User: How does this minibinder sit on its target, a glycoside hydrolase family protein from Phocaeicola sartorii?

Target: MELPPFERAVLIIKHYETLHRPEHWPTIGYGHVVQPGESYRKGVQLTERQADALLRKDLRKFCALYRSYGADSLLLSES

Starting design: SEAARREMLAMIRALLPLYREVARDNPRLQRSLDMLEDYERRGERGEFSDDEIETVIIVVIHVPVEAVRLLPIVEARRRAAQ

The predicted pose of the binder on its target:
């Protein structure tokens, strides 16, 4: 059967974000903007495996927020 | 479903002005902006199946977080460049 929507979304995001390089700081991996309190350091280069795991962690968190609050709440929370 | 399509479109429409602002000085984000504009057009035309709508929502959720987190940085750079 075809890939689940989550897995298809991961592939789409990887296509459009491409693996970020150190000069893209504070954005690392596949579009992850480093937040205060995270242990990442300027200059880090995530491997593909690390970036994939981070992307999936972020997406699971965002999907849970979306299901709990809806799109408008997610946008308000982030702004 | 119609409700899902409408919600997807509302989300994309809320993001486009913000993302245009963030992408203006950041060519790396232009591909993501082009993707959002394409999703808006296709969503308005009803070109997504229900499975595709779920996929688009998940992709679009990732985009708002990136754009919102980058906007203060872009604004600070513009102020510093004046």
């Amino acid at each position: 059967m075809e890939l689940p929507p989550f897995e298809r979304a991961v592939l789409i995001i990887k296509h459009y974000e491409t693996l970020h390089r150190p000069e893209h700081w504070p954005t690392i991996g596949y579009g992850h903007v480093v937040q205060p309190g995270e242990s990442y350091r300027k200059g880090v280069q995530l491997t593909e495996r690390q970036a994939d795991a981070l992307l999936r962690k972020d997406l699971r968190k965002f999907c849970a927020l979306y299901r709990s609050y809806g799109a408008d709440s997610l946008l308000l929370s982030e702004s | 479903s119609e409700a899902a399509r409408r919600e997807m479109l509302a989300m994309i429409r809320a993001l486009l002005p913000l993302y245009r602002e963030v992408a203006r000085d950041n060519p790396r984000l232009q591909r993501s902006l082009d993707m959002l504009e394409d999703y808006e057009r296709r969503g308005e035309r009803g070109e997504f199946s229900d499975d595709e709508i779920e996929t688009v929502i998940i992709v679009v959720i990732h985009v708002p977080v990136e754009a919102v987190r980058l906007l203060p940085i872009v604004e600070a750079r513009r102020r510093a460049a004046q």

Expert: Mostly through its third helix, where Thr55, Ile58, Val59, Ile61 and His62 cover a largely hydrophobic target surface that includes Pro5, Ala9, Ile13, Leu59 and Phe62. The binder's first helix reaches target Tyr66, and its second lies by target His15, Tyr16 and His20. All structures and binding effects here are computed estimates that only experiments could confirm.

User: What happens to the binder with p.Glu7Leu and p.Glu54Thr together?

Expert: The pair is predicted to weaken binding. Originally, binder Glu7 hydrogen-bonds to target Tyr66, and binder Glu54 rests against target Pro5. The variant has no reliable placement, and neither substitution can be singled out.

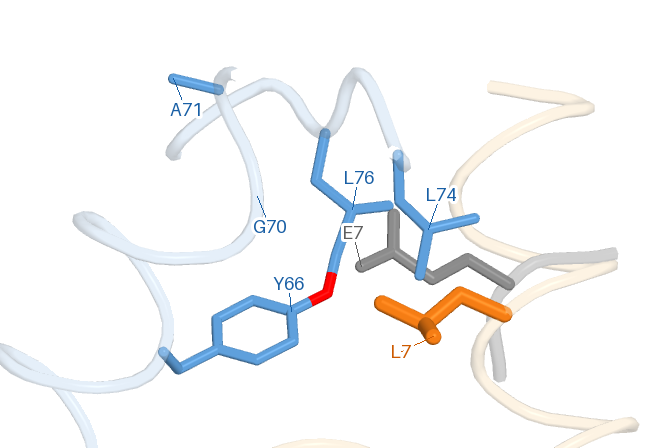
Substitution p.Glu7Leu near target Tyr66 and Leu74, with the old side chain gray, the new one orange and target residues blue. Only one of the repeated predictions is pictured each time, with dashes for its possible hydrogen bonds; the discussion ignores those that don't recur across predictions.

User: And p.His62Phe alone?

Expert: It is predicted to be harmless, with no real gain. Binder His62 sits among target Ile13, Glu17, Gly31, Leu55 and Leu59, hydrogen-bonding to the Tyr30 backbone. Phenylalanine gives up that bond and the Glu17 contact but reaches target Phe62, so hydrophobic packing may offset the loss. The starting design stays.

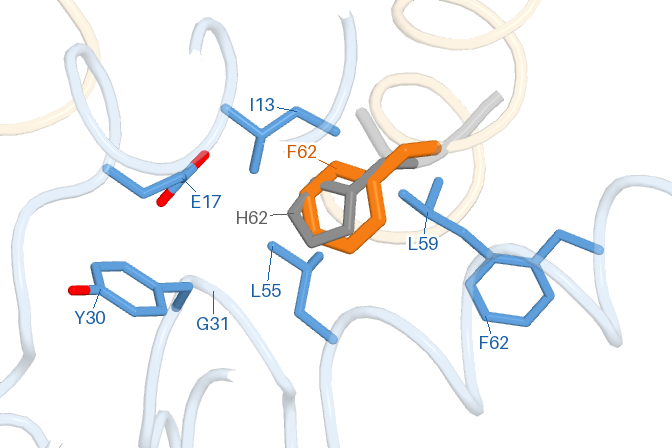
Substitution p.His62Phe among target Ile13, Leu55, Leu59 and Phe62.

User: What about p.Met35Ile with p.Thr55Val?

Expert: Together they are predicted to be very harmful. Binder Met35 normally lies against target Tyr16, and binder Thr55 against target Pro5, Arg8 and Ala9. Losing methionine's flexible reach or threonine's hydroxyl could matter, but the variant's position is too uncertain to tell.

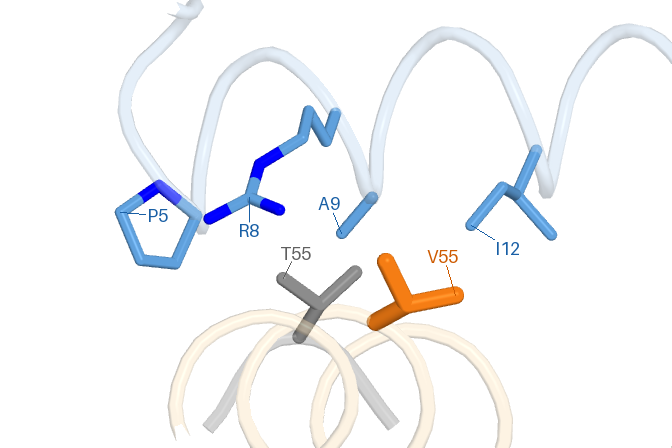
Substitution p.Thr55Val by target Pro5, Arg8 and Ala9, with the variant laid onto the earlier pose.

User: Suppose p.His62Phe comes with p.Glu66Leu?

Expert: Binding is predicted to weaken greatly, and no dependable pose remains. Leucine removes a likely repulsion between binder Glu66 and target Glu17, but offers that acid no polar partner. Since phenylalanine alone is tolerated, suspicion falls on the leucine or the combination.

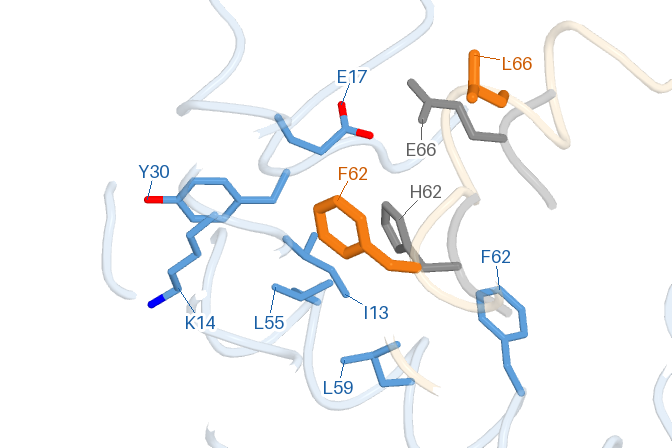
Substitutions p.His62Phe and p.Glu66Leu near target Ile13, Lys14 and Glu17, with the variant laid onto the earlier pose.

User: And p.Ile57Phe with p.His62Phe?

Expert: That combination is predicted to be harmful. Binder Ile57 ordinarily touches target Tyr66. A bulkier ring may fit poorly there, at least alongside the otherwise tolerated phenylalanine at 62, though the modelled placement is too doubtful to show a clash.

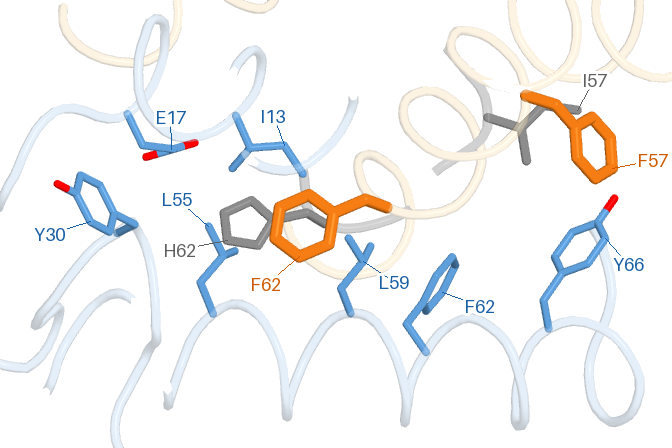
Substitutions p.Ile57Phe and p.His62Phe near target Phe62 and Tyr66.

User: What does p.Glu7Pro do in the first helix?

Expert: It is predicted to leave binding about the same. Proline loses the hydrogen bond to target Tyr66 and only grazes the ring, while binder His62 slips off target Gly31. That bond appears dispensable, but the substitution is not kept.

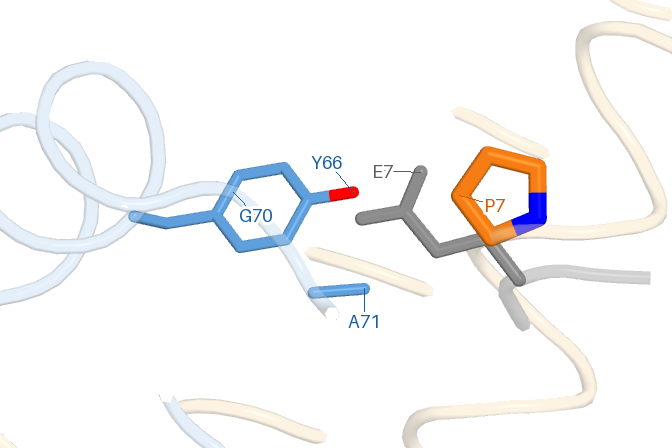
Substitution p.Glu7Pro beside target Tyr66, Gly70 and Ala71.

User: How about p.Arg31Ser and p.His62Ile?

Expert: They are predicted to weaken binding severely. Serine is probably too short for binder Arg31's hydrogen bond to the target His15 backbone, and isoleucine puts a branched chain where a flat ring meets target Ile13 and Leu59. With no trustworthy pose, either could be responsible.

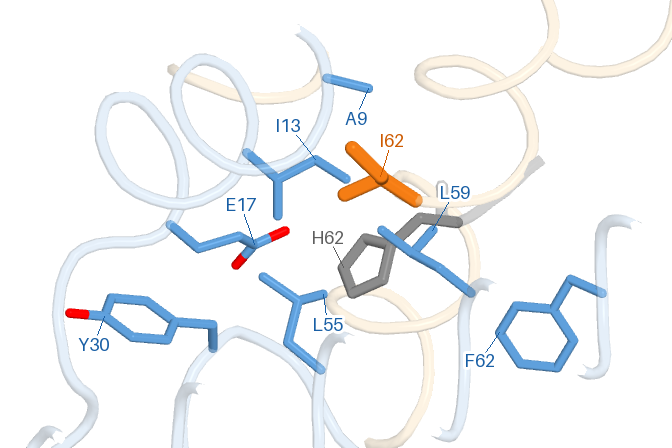
Substitution p.His62Ile near target Ile13, Tyr30 and Leu59, with the variant laid onto the earlier pose.

User: And p.Arg31Lys by itself?

Expert: This one is predicted to be harmless, without improving matters. Lysine trades the backbone bond at target His15 for contact with target Tyr16. The binder shifts, loosening its Arg28 from target His20 and its His62 from target Gly31. Another long, positive side chain seems an adequate stand-in.

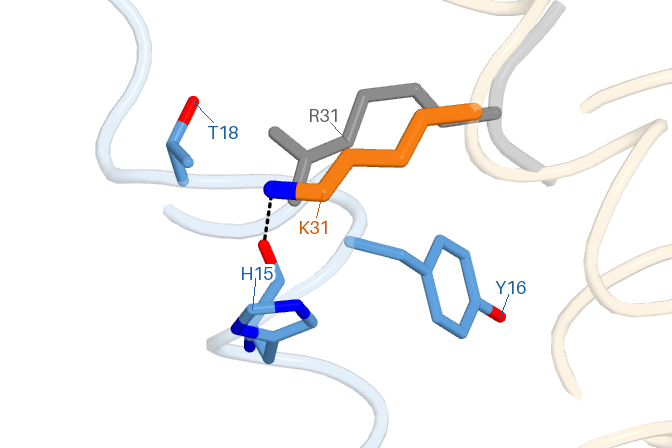
Substitution p.Arg31Lys near target His15, Tyr16 and Thr18.

User: What follows from p.Glu7Asp plus p.Ile58Arg?

Expert: The variant is predicted to bind far more weakly and has no convincing pose. Binder Ile58 nestles among target Pro5, Phe6, Ala9, Leu59 and Cys63, where burying a charge would probably be costly. However, aspartate also shortens the binder's reach toward target Tyr66, and the effects cannot be separated.

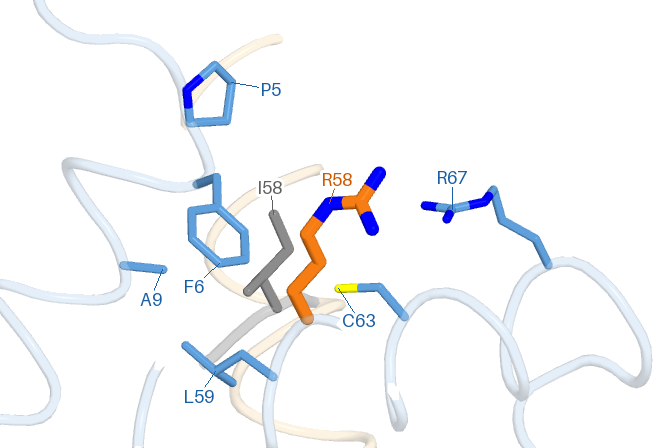
Substitution p.Ile58Arg among target Pro5, Phe6, Leu59 and Cys63, with the variant laid onto the earlier pose.

User: What about just p.Glu7Ala?

Expert: Alanine is predicted to be very harmful, leaving the binder's placement unresolved. It removes the side chain that meets target Tyr66, yet proline loses the same hydrogen bond without penalty. The contacts do not explain the difference.

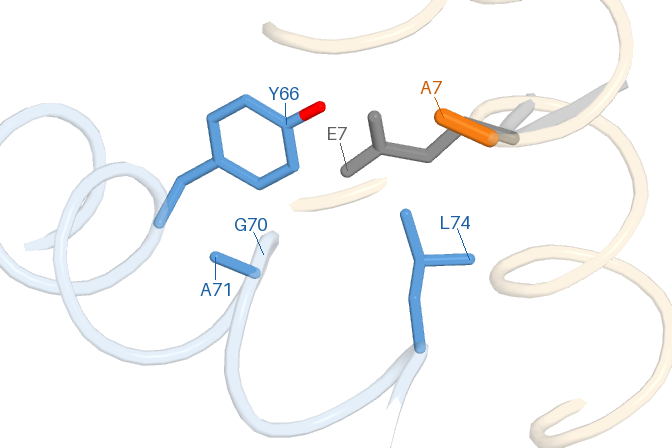
Substitution p.Glu7Ala near target Tyr66, Ala71 and Leu74.

User: And p.Arg28Ile with p.His62Asn?

Expert: These are predicted to weaken binding sharply. Binder Arg28 hydrogen-bonds to target His20 and leans on His24, and isoleucine cannot supply that bond. Asparagine may underfill the hydrophobic pocket around binder position 62. Both explanations are tentative, as no credible pose emerges.

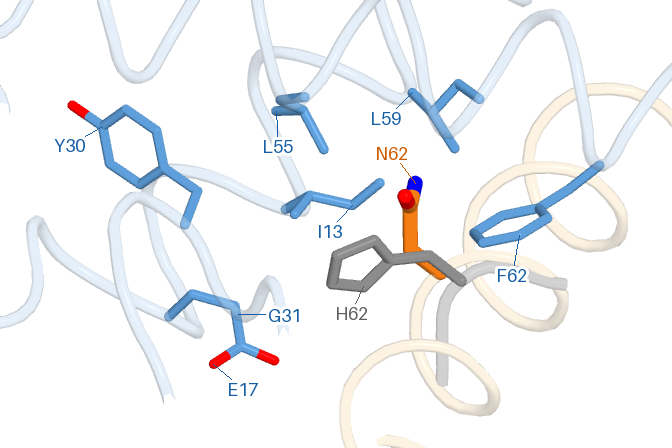
Substitution p.His62Asn near target Ile13, Leu55 and Leu59, with the variant laid onto the earlier pose.

User: What does p.Val63Leu do?

Expert: It is predicted to strengthen binding. Binder Val63 has no consistent target contact, whereas the longer leucine reaches target Tyr16, plausibly adding hydrophobic packing. Binder Thr55 also gains a hydrogen bond to the target Pro5 backbone, although contacts with target Gly31 and Gln35 fade. This becomes the best design so far.

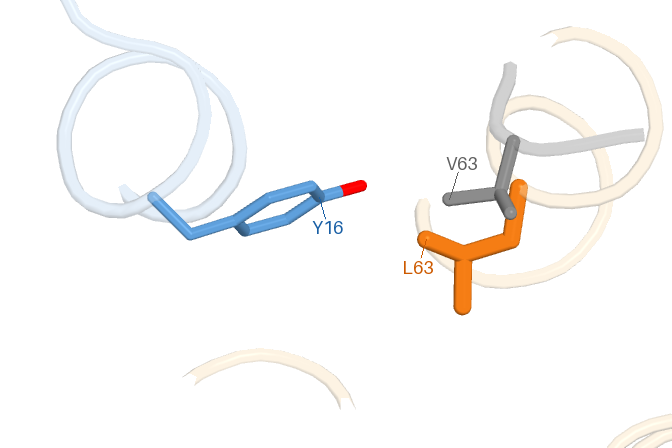
Substitution p.Val63Leu beside target Tyr16.

User: On that design, what about p.Arg31His?

Expert: Histidine is predicted to be highly harmful. Binder Arg31 now lies against target Tyr16, and replacing it leaves no reliable pose. Given the earlier tolerance of lysine, length or positive charge may be what counts. Arginine stays.

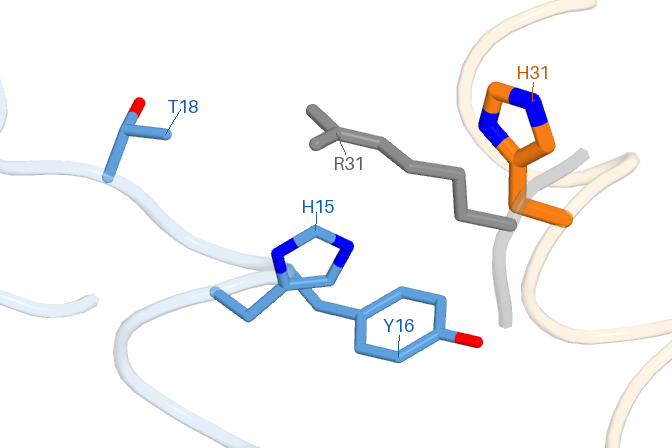
Substitution p.Arg31His near target His15, Tyr16 and Thr18.

User: And p.His62Phe together with p.Glu66Lys?

Expert: The pair is predicted to be helpful. Binder Lys66 forms a salt bridge with target Glu17, replacing a like-charge pairing. The phenylalanine gives up histidine's current hydrogen bond to target Tyr16 and its Leu59 contact, but adds target Gly31, Leu55 and Phe62. Elsewhere, binder Arg28 gains hydrogen bonds to target Thr18 and the Glu17 backbone, while binder Leu63 leaves target Tyr16.

The charge reversal is an appealing explanation, but neither substitution appears alone on this background. Both carry forward in the best design so far.

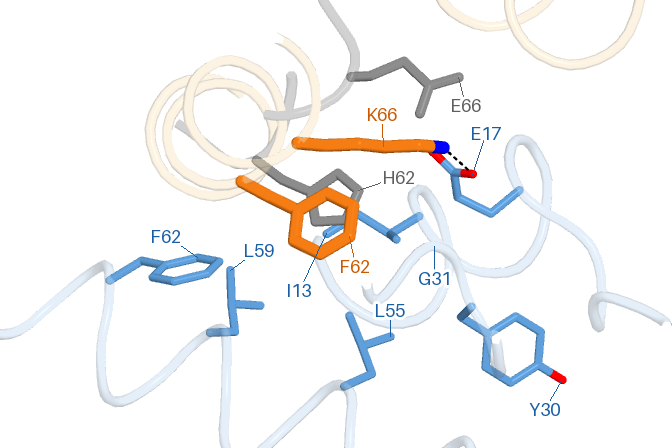
Substitutions p.His62Phe and p.Glu66Lys near target Ile13, Glu17, Leu55 and Phe62.

User: What if p.Leu63Val is combined with p.Arg69His?

Expert: Binding is predicted to weaken greatly. Binder Arg69 lies against target Val33 and Gln35, despite the like charge of nearby Lys61, and binder Leu63 brushes target Glu17. Neither replacement holds a contact, and packing against target Tyr66 and Leu59 also loosens. Shorter reach may be the problem at either position.

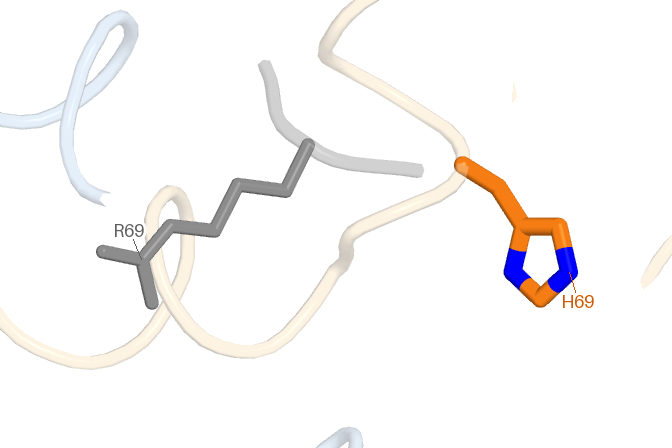
Substitution p.Arg69His, with the old binder laid onto the new pose and no target residue close enough to draw.

User: How does p.Pro64Gln fare?

Expert: It is predicted to strengthen binding greatly. Binder Pro64 has no lasting target contact in this design, while glutamine stretches to target Leu74 and Leu75. Replacing proline also restores a backbone hydrogen-bond donor, which may steady the third helix. Binder Arg69 gains contact with target Phe62, though binder Asp51 loses its salt bridge to target Arg8. This is now the best design so far.

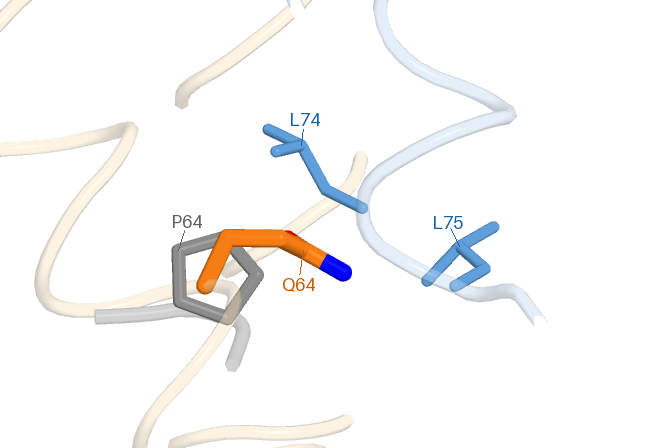
Substitution p.Pro64Gln beside target Leu74 and Leu75.

User: What about p.Glu52Val with p.Glu54Gln?

Expert: They are predicted to make little difference and are not kept. Binder position 52 still only skims target Arg8, and Gln54 meets target Pro5 as glutamate does. Neither negative charge seems necessary.

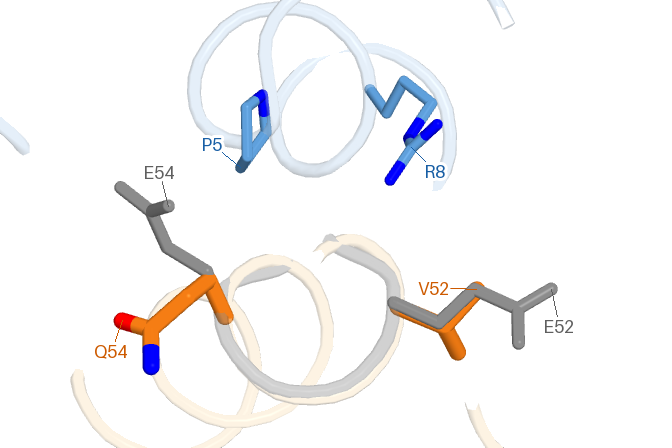
Substitutions p.Glu52Val and p.Glu54Gln near target Pro5 and Arg8.

User: And p.Glu7Lys?

Expert: The reversal is predicted to be harmless, with no advantage. Lysine rests against target Tyr66 instead of hydrogen-bonding to it, suggesting that charge matters little here. Glutamate stays.

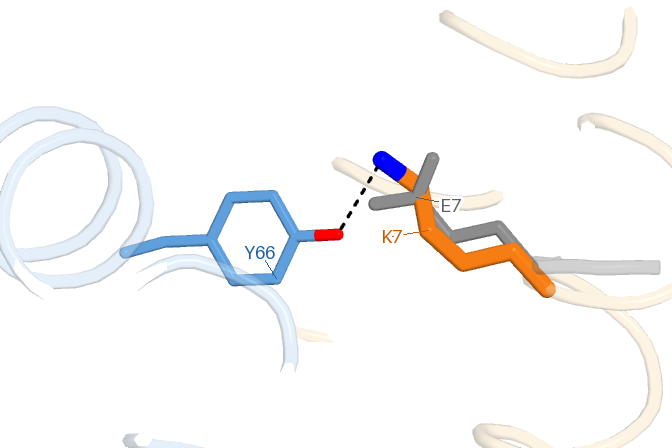
Substitution p.Glu7Lys beside target Tyr66.

User: What does p.Glu7Val do?

Expert: Binding is predicted to stay about level. Valine gives up the bond to target Tyr66 and touches target Leu75, which binder Ile57 now also reaches. The exchange seems even, and it is not carried forward.

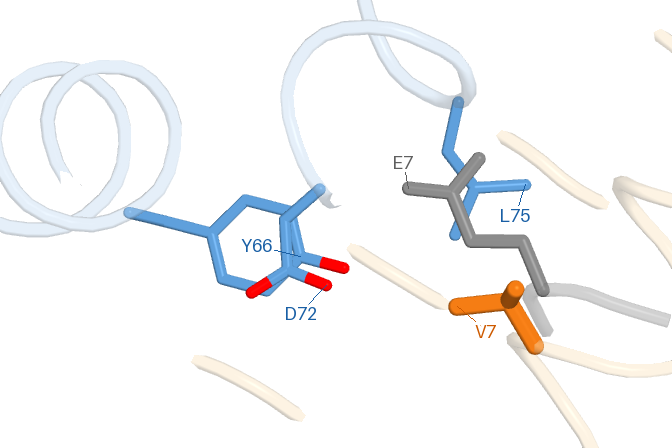
Substitution p.Glu7Val near target Tyr66, Asp72 and Leu75.

User: Which design is best overall?

Expert: The one carrying p.His62Phe, p.Val63Leu, p.Pro64Gln and p.Glu66Lys, all in the third helix. It is predicted to bind far more strongly than the start, with a confidently modelled interface.

Its sequence: SEAARREMLAMIRALLPLYREVARDNPRLQRSLDMLEDYERRGERGEFSDDEIETVIIVVIFLQVKAVRLLPIVEARRRAAQ

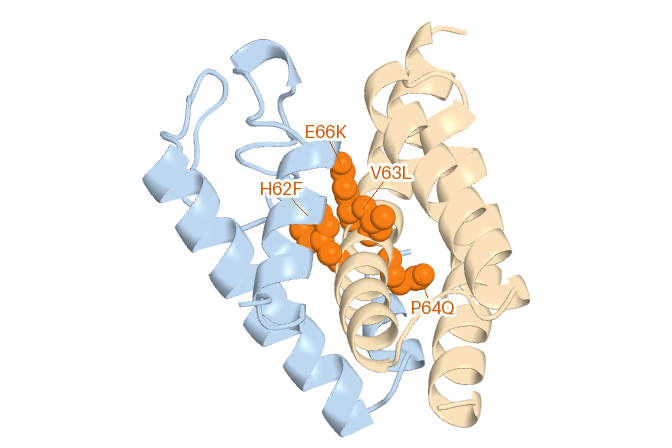
The whole final complex, with the target pale blue, the binder pale orange and side chains that differ from the start as orange spheres.

User: So what does this target want from a binder?

Expert: The predictions favor a helix with a hydrophobic face. Binder Ile58, Val59 and Ile61 cover the target surface from Pro5 and Ile13 to Tyr66, with Thr55 alongside. A ring at binder position 62, histidine or phenylalanine, suits the pocket by target Ile13 and Leu55. They also favor leucine over valine at binder position 63, glutamine over proline at 64 beside target Leu74 and Leu75, and, together with the phenylalanine, lysine at 66 facing target Glu17.

Around the edge, they favor keeping long, positive side chains at binder positions 28, 31 and 69. Binder position 7 accepts several chemistries, and 52 and 54 can lose their charges.

The clearest things to avoid are alanine at binder position 7 and histidine at 31. Arginine at 58, phenylalanine at 57, isoleucine or asparagine at 62, leucine at 66 and histidine at 69 also look unfavorable, though that evidence comes only from paired substitutions.